# Edits to a nanobody designed against a Facklamia protein involved in ribonucleotide reduction

Target sequence: MLAIVFISLTGQTRRFVEKLSADQQLEIDDRNCDVTMKQPFLLIVPTYQEIVRELVDDFLAVEGNLEKCRGIVGAGNLNFAQLFCFTAKDISRDYRIPLIHQIEFQGNETDVSYIKEVMRNG

Starting nanobody (VHH), numbered sequentially along the chain: QVQLQESGGGLVQAGGSLRLSCTASGRTLSSYRMGWFRQAPGKEREFVATVVGRRGYTDYADSVKGRFTISRDNAKNTVYLQMNSLKPEDTAVYYCAAGSPRELRTVDEADYWGQGTQVTVSS

Co-folded model of the target and the binder:
Amino acid sequence: MLAIVFISLTGQTRRFVEKLSADQQLEIDDRNCDVTMKQPFLLIVPTYQEIVRELVDDFLAVEGNLEKCRGIVGAGNLNFAQLFCFTAKDISRDYRIPLIHQIEFQGNETDVSYIKEVMRNG
Amino acid sequence: QVQLQESGGGLVQAGGSLRLSCTASGRTLSSYRMGWFRQAPGKEREFVATVVGRRGYTDYADSVKGRFTISRDNAKNTVYLQMNSLKPEDTAVYYCAAGSPRELRTVDEADYWGQGTQVTVSS
Repeated sequence: MLAIVFISLTGQTRRFVEKLSADQQLEIDDRNCDVTMKQPFLLIVPTYQEIVRELVDDFLAVEGNLEKCRGIVGAGNLNFAQLFCFTAKDISRDYRIPLIHQIEFQGNETDVSYIKEVMRNG
Repeated sequence: QVQLQESGGGLVQAGGSLRLSCTASGRTLSSYRMGWFRQAPGKEREFVATVVGRRGYTDYADSVKGRFTISRDNAKNTVYLQMNSLKPEDTAVYYCAAGSPRELRTVDEADYWGQGTQVTVSS
């Protein structure tokens, strides 16, 4: 069972994560982005503010965390067209971590069901 | 496109200090792992130090640990290498490099290179 690590700017991502009912979850911000993960996890990130990428870079630099990151989920706004979820896409490219899903705002029931299945199987 | 320019090299006596600078243009350094490599005459280019992340997570070659310190100033788009207690065997051309935030310890892991700056440490 994969843990969930996430960043939430406006509360939208947090609302999505609440729907997942994960056994283990960690919301990161400036105060706690240096936590060492004990188990494999999915990283769920919003888009459109530089602080998101900065927090991820710090978090994945902590010894052990990069190798435990099994996938990335992007949260975005389709009105941004080609820039939809660009932060998650950039992280996936730069770190070679699979981009496993993209959601809009707080996600829908299909998004929740899919991520729950990934969490169980990974 | 990233362009890297080193400065601060020169001639120094053993036991002395130098500070190298590497300034980037074209893009910000904040998302890259930055590093220093060096190449002595007749030798392969070798890893010296690397830094990543806003908090500055660092790693060093064993030969320079405790003597060299890598740091970064994102506001100036610049990375530094403070070299203390210099030895003649530190004589080399020093190269700034940028690469993936994953890892930067080998020459082929670097995406961008500077032109190099000479450091000569005399006995």

All structures and binding outcomes described here were predicted by computation rather than measured.

## 1. Mutant R102D

R102D, in CDR3, was expected to reduce affinity sharply. In the starting design, the first baseline, Arg102 packed against target Leu66 and Tyr95 and hydrogen-bonded to the Tyr95 backbone, despite lying near the like charge of target Arg96. The mutant could not be placed confidently on the target. Aspartate might have complemented Arg96, but its short, charged side chain was probably a poor substitute for arginine's hydrocarbon stem.

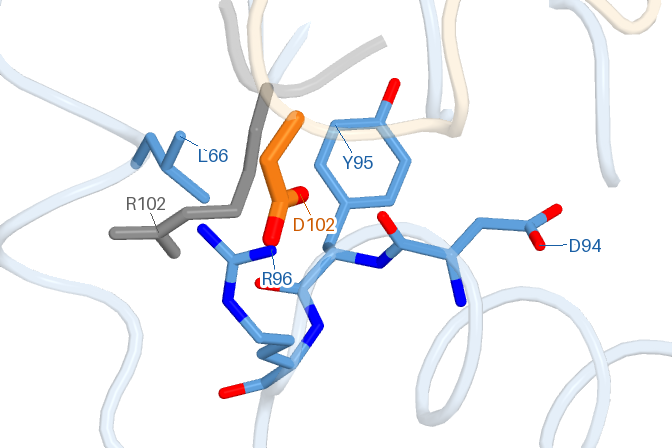
R102D overlaid on the baseline pose, with the old side chain in gray, the new one in orange and target Leu66, Asp94, Tyr95 and Arg96 in blue. The close-ups each come from a single predicted structure, whose polar contacts are dashed; the description keeps to bonds found in a majority of the models.

## 2. Mutant S31D/R102S

A large drop in affinity was expected from S31D/R102S. Binder Ser31, in CDR1, had only grazed target Arg53 and Asp57, whereas Arg102 had lain against Leu66 and Tyr95. No reliable binding mode emerged. Serine offered little packing surface, and the new aspartate may have been repelled by target Asp57, but the two effects could not be separated.

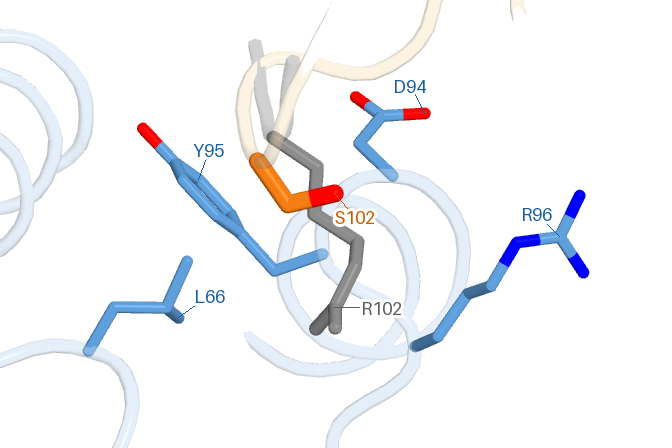
The R102S edit near target Leu66, Tyr95 and Arg96.

## 3. Mutant S31W

On its own, S31W was expected to reduce affinity greatly. It replaced a small serine, in marginal contact with target Arg53 and Asp57, with a rigid indole, and the complex could no longer be modelled with confidence. A bulky aromatic ring may have been hard to accommodate among these charged helical residues.

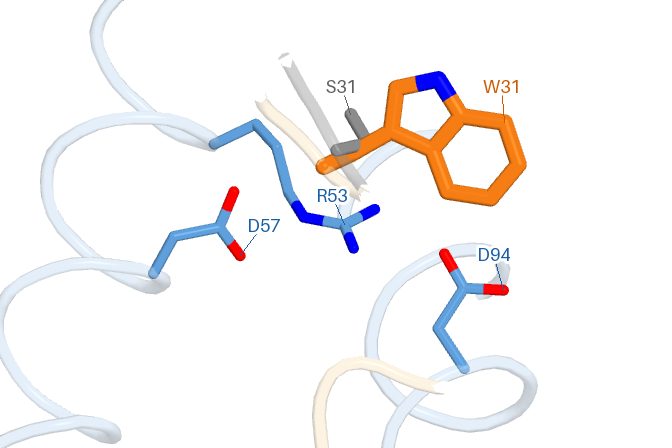
S31W beside target Arg53, Asp57 and Asp94.

## 4. Mutant R102I

R102I was expected to enhance affinity, and the mutant became the baseline. Isoleucine gave up the hydrogen bond to the backbone of target Tyr95, but kept the packing against Leu66 and Tyr95 and extended it to Arg96. It also removed a positive charge from beside Arg96. Nonpolar contact without repulsion evidently suited this patch better than the hydrogen bond had.

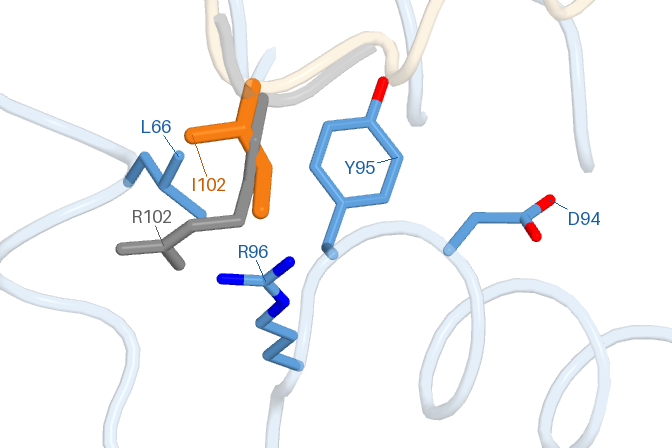
R102I among target Leu66, Tyr95 and Arg96.

## 5. Mutant I102N

With I102N, affinity was expected to fall steeply. Binder Ile102 had rested on target Leu66, Tyr95 and Arg96, while the asparagine mutant had no dependable pose. Because the two side chains are similar in size, the result suggested that this patch needed hydrophobic surface, which a polar amide could not supply.

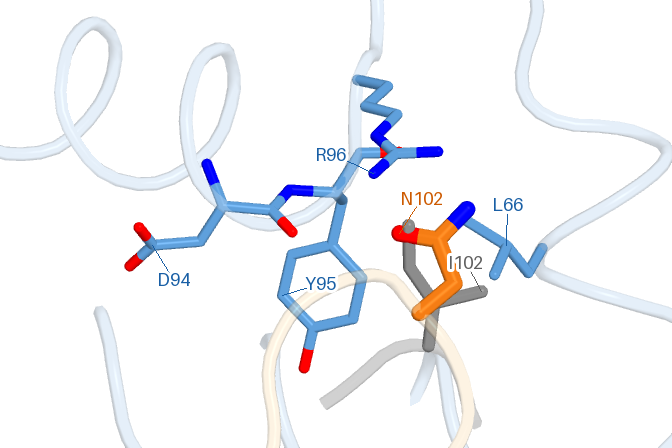
I102N overlaid on the baseline pose, with target Leu66, Tyr95 and Arg96.

## 6. Mutant R54L/I102K

R54L/I102K was expected to reduce affinity severely. Binder Arg54, in CDR2, had formed salt bridges with target Asp30, Glu54 and Asp58, packed against Glu54 and made a backbone hydrogen bond with Asp58. Leucine could form no salt bridges, and Lys102 returned a positive charge to the vicinity of target Arg96. Either edit could have accounted for the lack of a confident complex.

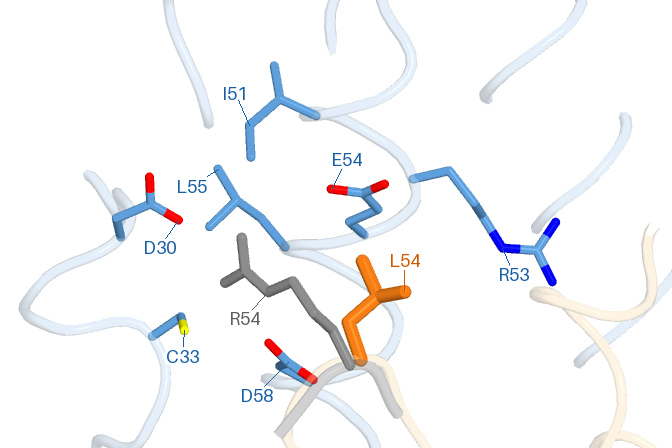
The R54L edit overlaid on the baseline pose, near target Asp30, Glu54 and Asp58.

## 7. Mutant V52L/Y57N

The paired CDR2 edits V52L/Y57N were expected to reduce affinity. Leu52 packed against target Ala61, which valine had scarcely reached. However, binder Tyr57 had covered target Asp58, Ala61 and Val62, and asparagine retained only Ala61. Elsewhere, binder Arg55 lost its salt bridge to target Asp34, and binder Ser100 lost its hydrogen bond to the backbone of target Asp94. These losses apparently outweighed the added packing, although neither edit was tested alone.

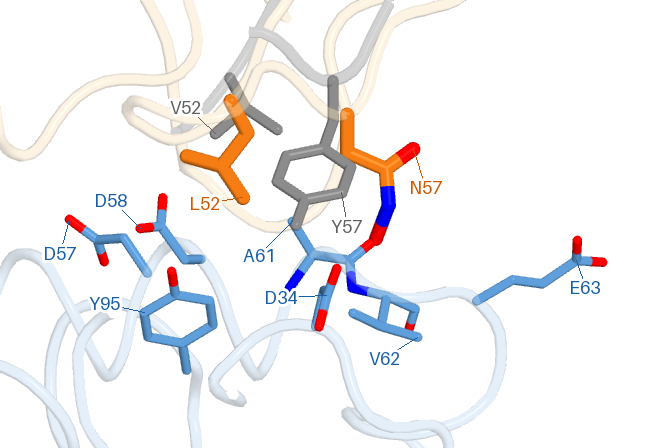
V52L/Y57N with target Asp58, Ala61 and Val62.

## 8. Mutant Y57V

For Y57V, the expected result was a large reduction in affinity. Valine touched only target Ala61, abandoning tyrosine's contacts with Asp58 and Val62. Binder Arg55 also exchanged its salt bridge with target Asp34 for one with Asp58. Both smaller replacements at position 57 had thus coincided with loss of the Asp34 bridge, suggesting that the ring helped to position its neighbor as well as covering the target helix.

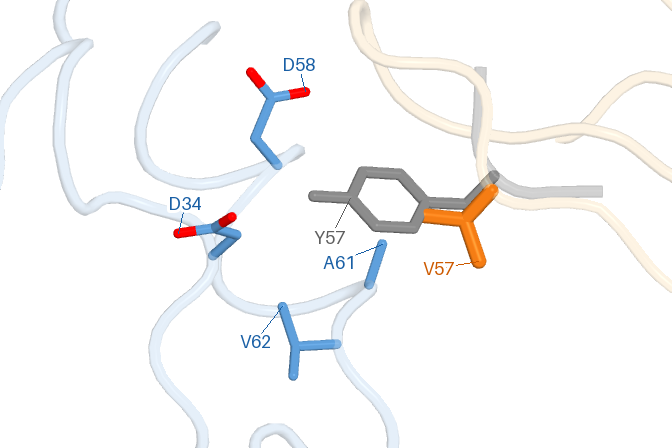
Y57V near target Asp34, Asp58, Ala61 and Val62.

## 9. Mutant G53Y/R55K

G53Y/R55K was expected to reduce affinity drastically. Binder Gly53 had lightly touched target Asp57 and Asp58. Binder Arg55 had formed a salt bridge with Asp34, hydrogen-bonded to the Asp30 backbone, and engaged Asp58 through packing and a backbone hydrogen bond. The mutant's placement was uncertain. Tyrosine may have crowded the helix, or lysine may have failed to reproduce the several interactions of arginine's guanidinium group.

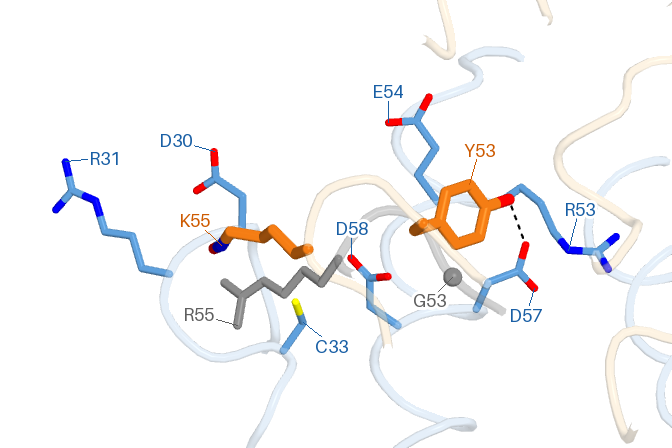
G53Y/R55K with target Asp30, Asp57 and Asp58.

## 10. Mutant Y57Q/I102D

Affinity was expected to be much lower with Y57Q/I102D. The edits removed the ring that lay on target Asp58, Ala61 and Val62 and the isoleucine that lay on Leu66, Tyr95 and Arg96. No trustworthy pose was obtained. Aspartate at position 102 had already fared badly alone, so little could be learned about glutamine.

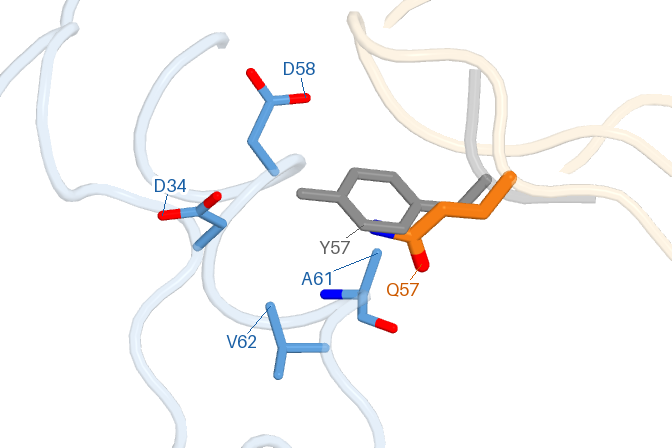
The Y57Q edit near target Asp58, Ala61 and Val62.

## 11. Mutant S31R/R55P

S31R/R55P was expected to reduce affinity considerably. Binder Ser31 had made little contact, but Arg55 had tied CDR2 to target Asp30, Asp34 and Asp58. Proline lacks both a charge and a backbone NH, and it restricts loop geometry. This could have explained the absence of a well-defined complex, leaving the effect of arginine at binder position 31 unresolved.

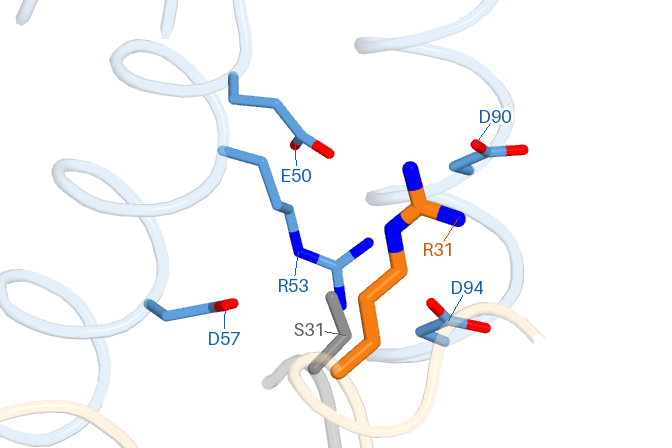
The S31R edit overlaid on the baseline pose, near target Arg53, Asp57 and Asp90.

## 12. Mutant P101K/I102Q

Combining P101K with I102Q was expected to cause a major loss of affinity. Binder Pro101 had packed against target Asp94 and Tyr95, next to the Ile102 contacts with Leu66, Tyr95 and Arg96. The mutant was not docked with confidence. Two flexible, polar side chains probably matched this surface poorly, though their separate contributions were unknown.

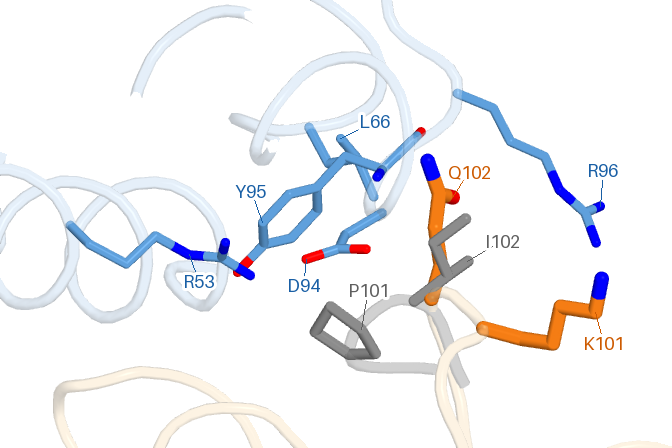
P101K/I102Q overlaid on the baseline pose, with target Leu66, Asp94, Tyr95 and Arg96.

## 13. Mutant S31I/R54F

S31I/R54F was expected to reduce affinity by a wide margin. Isoleucine replaced the serine that skimmed target Arg53 and Asp57, and phenylalanine replaced the arginine paired with Asp30, Glu54 and Asp58. No convincing pose resulted. As with R54L, leaving this acidic cluster without a cationic partner was a plausible cause, but the second edit again prevented firm attribution.

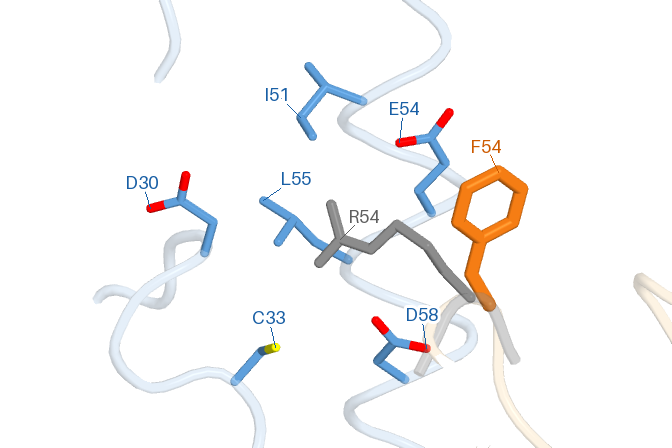
The R54F edit near target Asp30, Glu54 and Asp58.

## 14. Mutant P101V

The single edit P101V was expected to reduce affinity strongly. Proline had sat against target Asp94 and Tyr95, whereas the valine mutant had no reliable placement. Since valine is also small and nonpolar, proline's ring shape or its constraint on the CDR3 backbone probably mattered more than hydrophobicity alone.

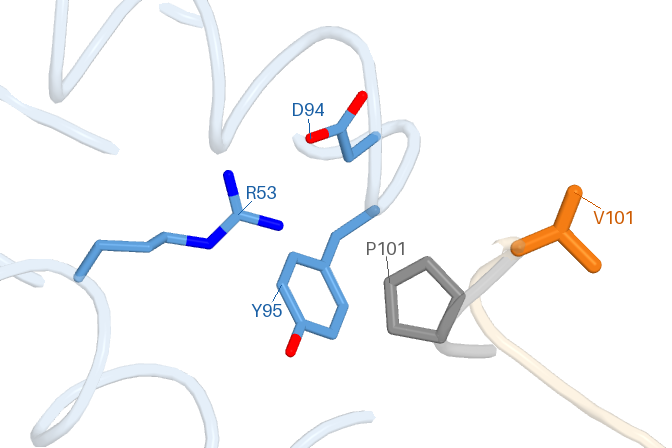
P101V beside target Arg53, Asp94 and Tyr95.

## 15. Mutant R54K/D108E

R54K/D108E was expected to enhance affinity and was carried forward as the baseline. Binder Lys54 kept the salt bridge with target Glu54 and the backbone hydrogen bond with Asp58, but lost arginine's bridges to Asp30 and Asp58. Position 108, in CDR3, made no persistent target contact as either aspartate or glutamate. The contacts did not explain the gain, and neither edit could be credited, but the full set of arginine salt bridges appeared dispensable.

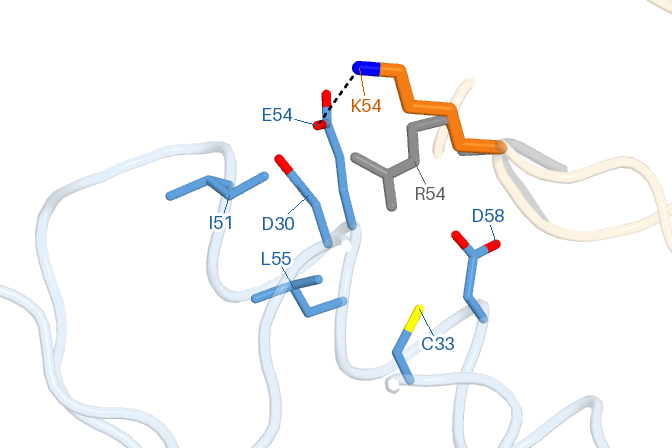
The R54K edit near target Asp30, Glu54 and Asp58.

## 16. Mutant S31K/Y57H

Enhanced affinity was expected for S31K/Y57H, which became the new baseline. Where serine had made only glancing contacts, binder Lys31 formed a salt bridge with target Asp90 and packed against Arg53, despite their like charges. Binder His57 lost the contact with target Val62, but still packed against Asp58 and Ala61 and added a hydrogen bond to the Asp58 backbone. Lysine's reach and histidine's flat, polar ring may both have helped, although neither was tested separately.

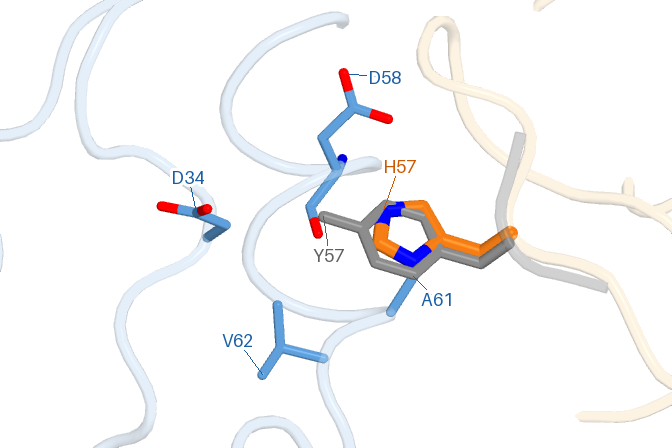
The Y57H edit near target Asp58, Ala61 and Val62.

## 17. Mutant R55G

R55G was expected to reduce affinity dramatically. In the baseline, binder Arg55 hydrogen-bonded to the backbone of target Asp30, formed a salt bridge with Asp34, packed against Cys33 and Asp58, and made a backbone hydrogen bond with Asp58. Without its side chain, no confident complex was predicted. This isolated edit supported a role for Arg55 as an anchor, though glycine may also have loosened CDR2.

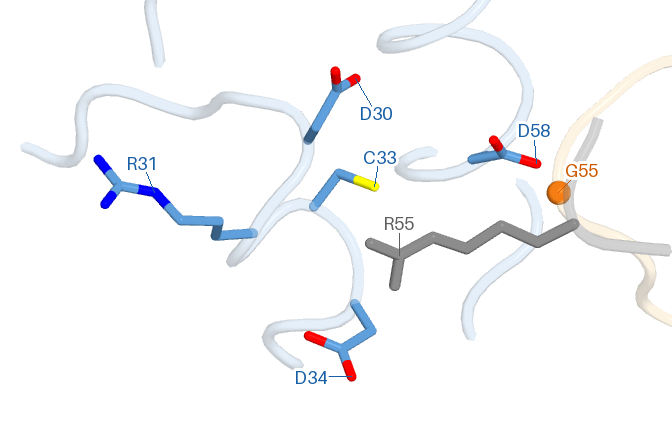
R55G overlaid on the baseline pose, with target Asp30, Cys33, Asp34 and Asp58.

## Final design and the preferences of the target

The best design was mutant 16, which carried S31K/R54K/Y57H/R102I/D108E. Its interface was modelled with confidence, and it was expected to enhance affinity greatly relative to the starting nanobody.

Final sequence: QVQLQESGGGLVQAGGSLRLSCTASGRTLSKYRMGWFRQAPGKEREFVATVVGKRGHTDYADSVKGRFTISRDNAKNTVYLQMNSLKPEDTAVYYCAAGSPIELRTVEEADYWGQGTQVTVSS

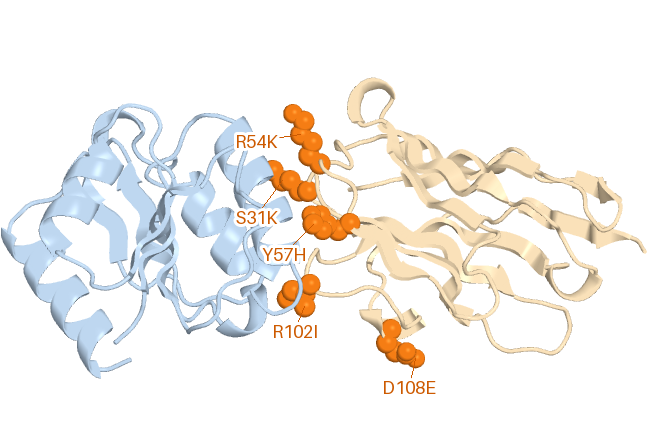
The final complex, with the target in pale blue, the binder in pale orange and side chains that differ from the start as orange spheres.

The predictions favored positive charge in CDR2, facing the target's acidic residues. Binder Arg55 linked target Asp30, Cys33, Asp34 and Asp58, and every mutant that replaced it fared much worse. Position 54 accommodated arginine or lysine opposite target Glu54, while hydrophobic replacements appeared only in unfavorable pairs. At position 57, a ring such as tyrosine or histidine was preferred over target Asp58 and Ala61. In CDR1, the favored design used Lys31 to reach target Asp90.

In CDR3, the predictions favored shape and nonpolar contact. Ser100, which was never edited, hydrogen-bonded to the backbone of target Asp94, Pro101 lay against Asp94 and Tyr95, and Ile102 packed against Leu66, Tyr95 and Arg96. Glu108 had no evident role at the interface. The single edits argued most clearly against tryptophan at binder position 31, removal of the Arg55 side chain, valine at 57 or 101, and short polar or acidic side chains at 102.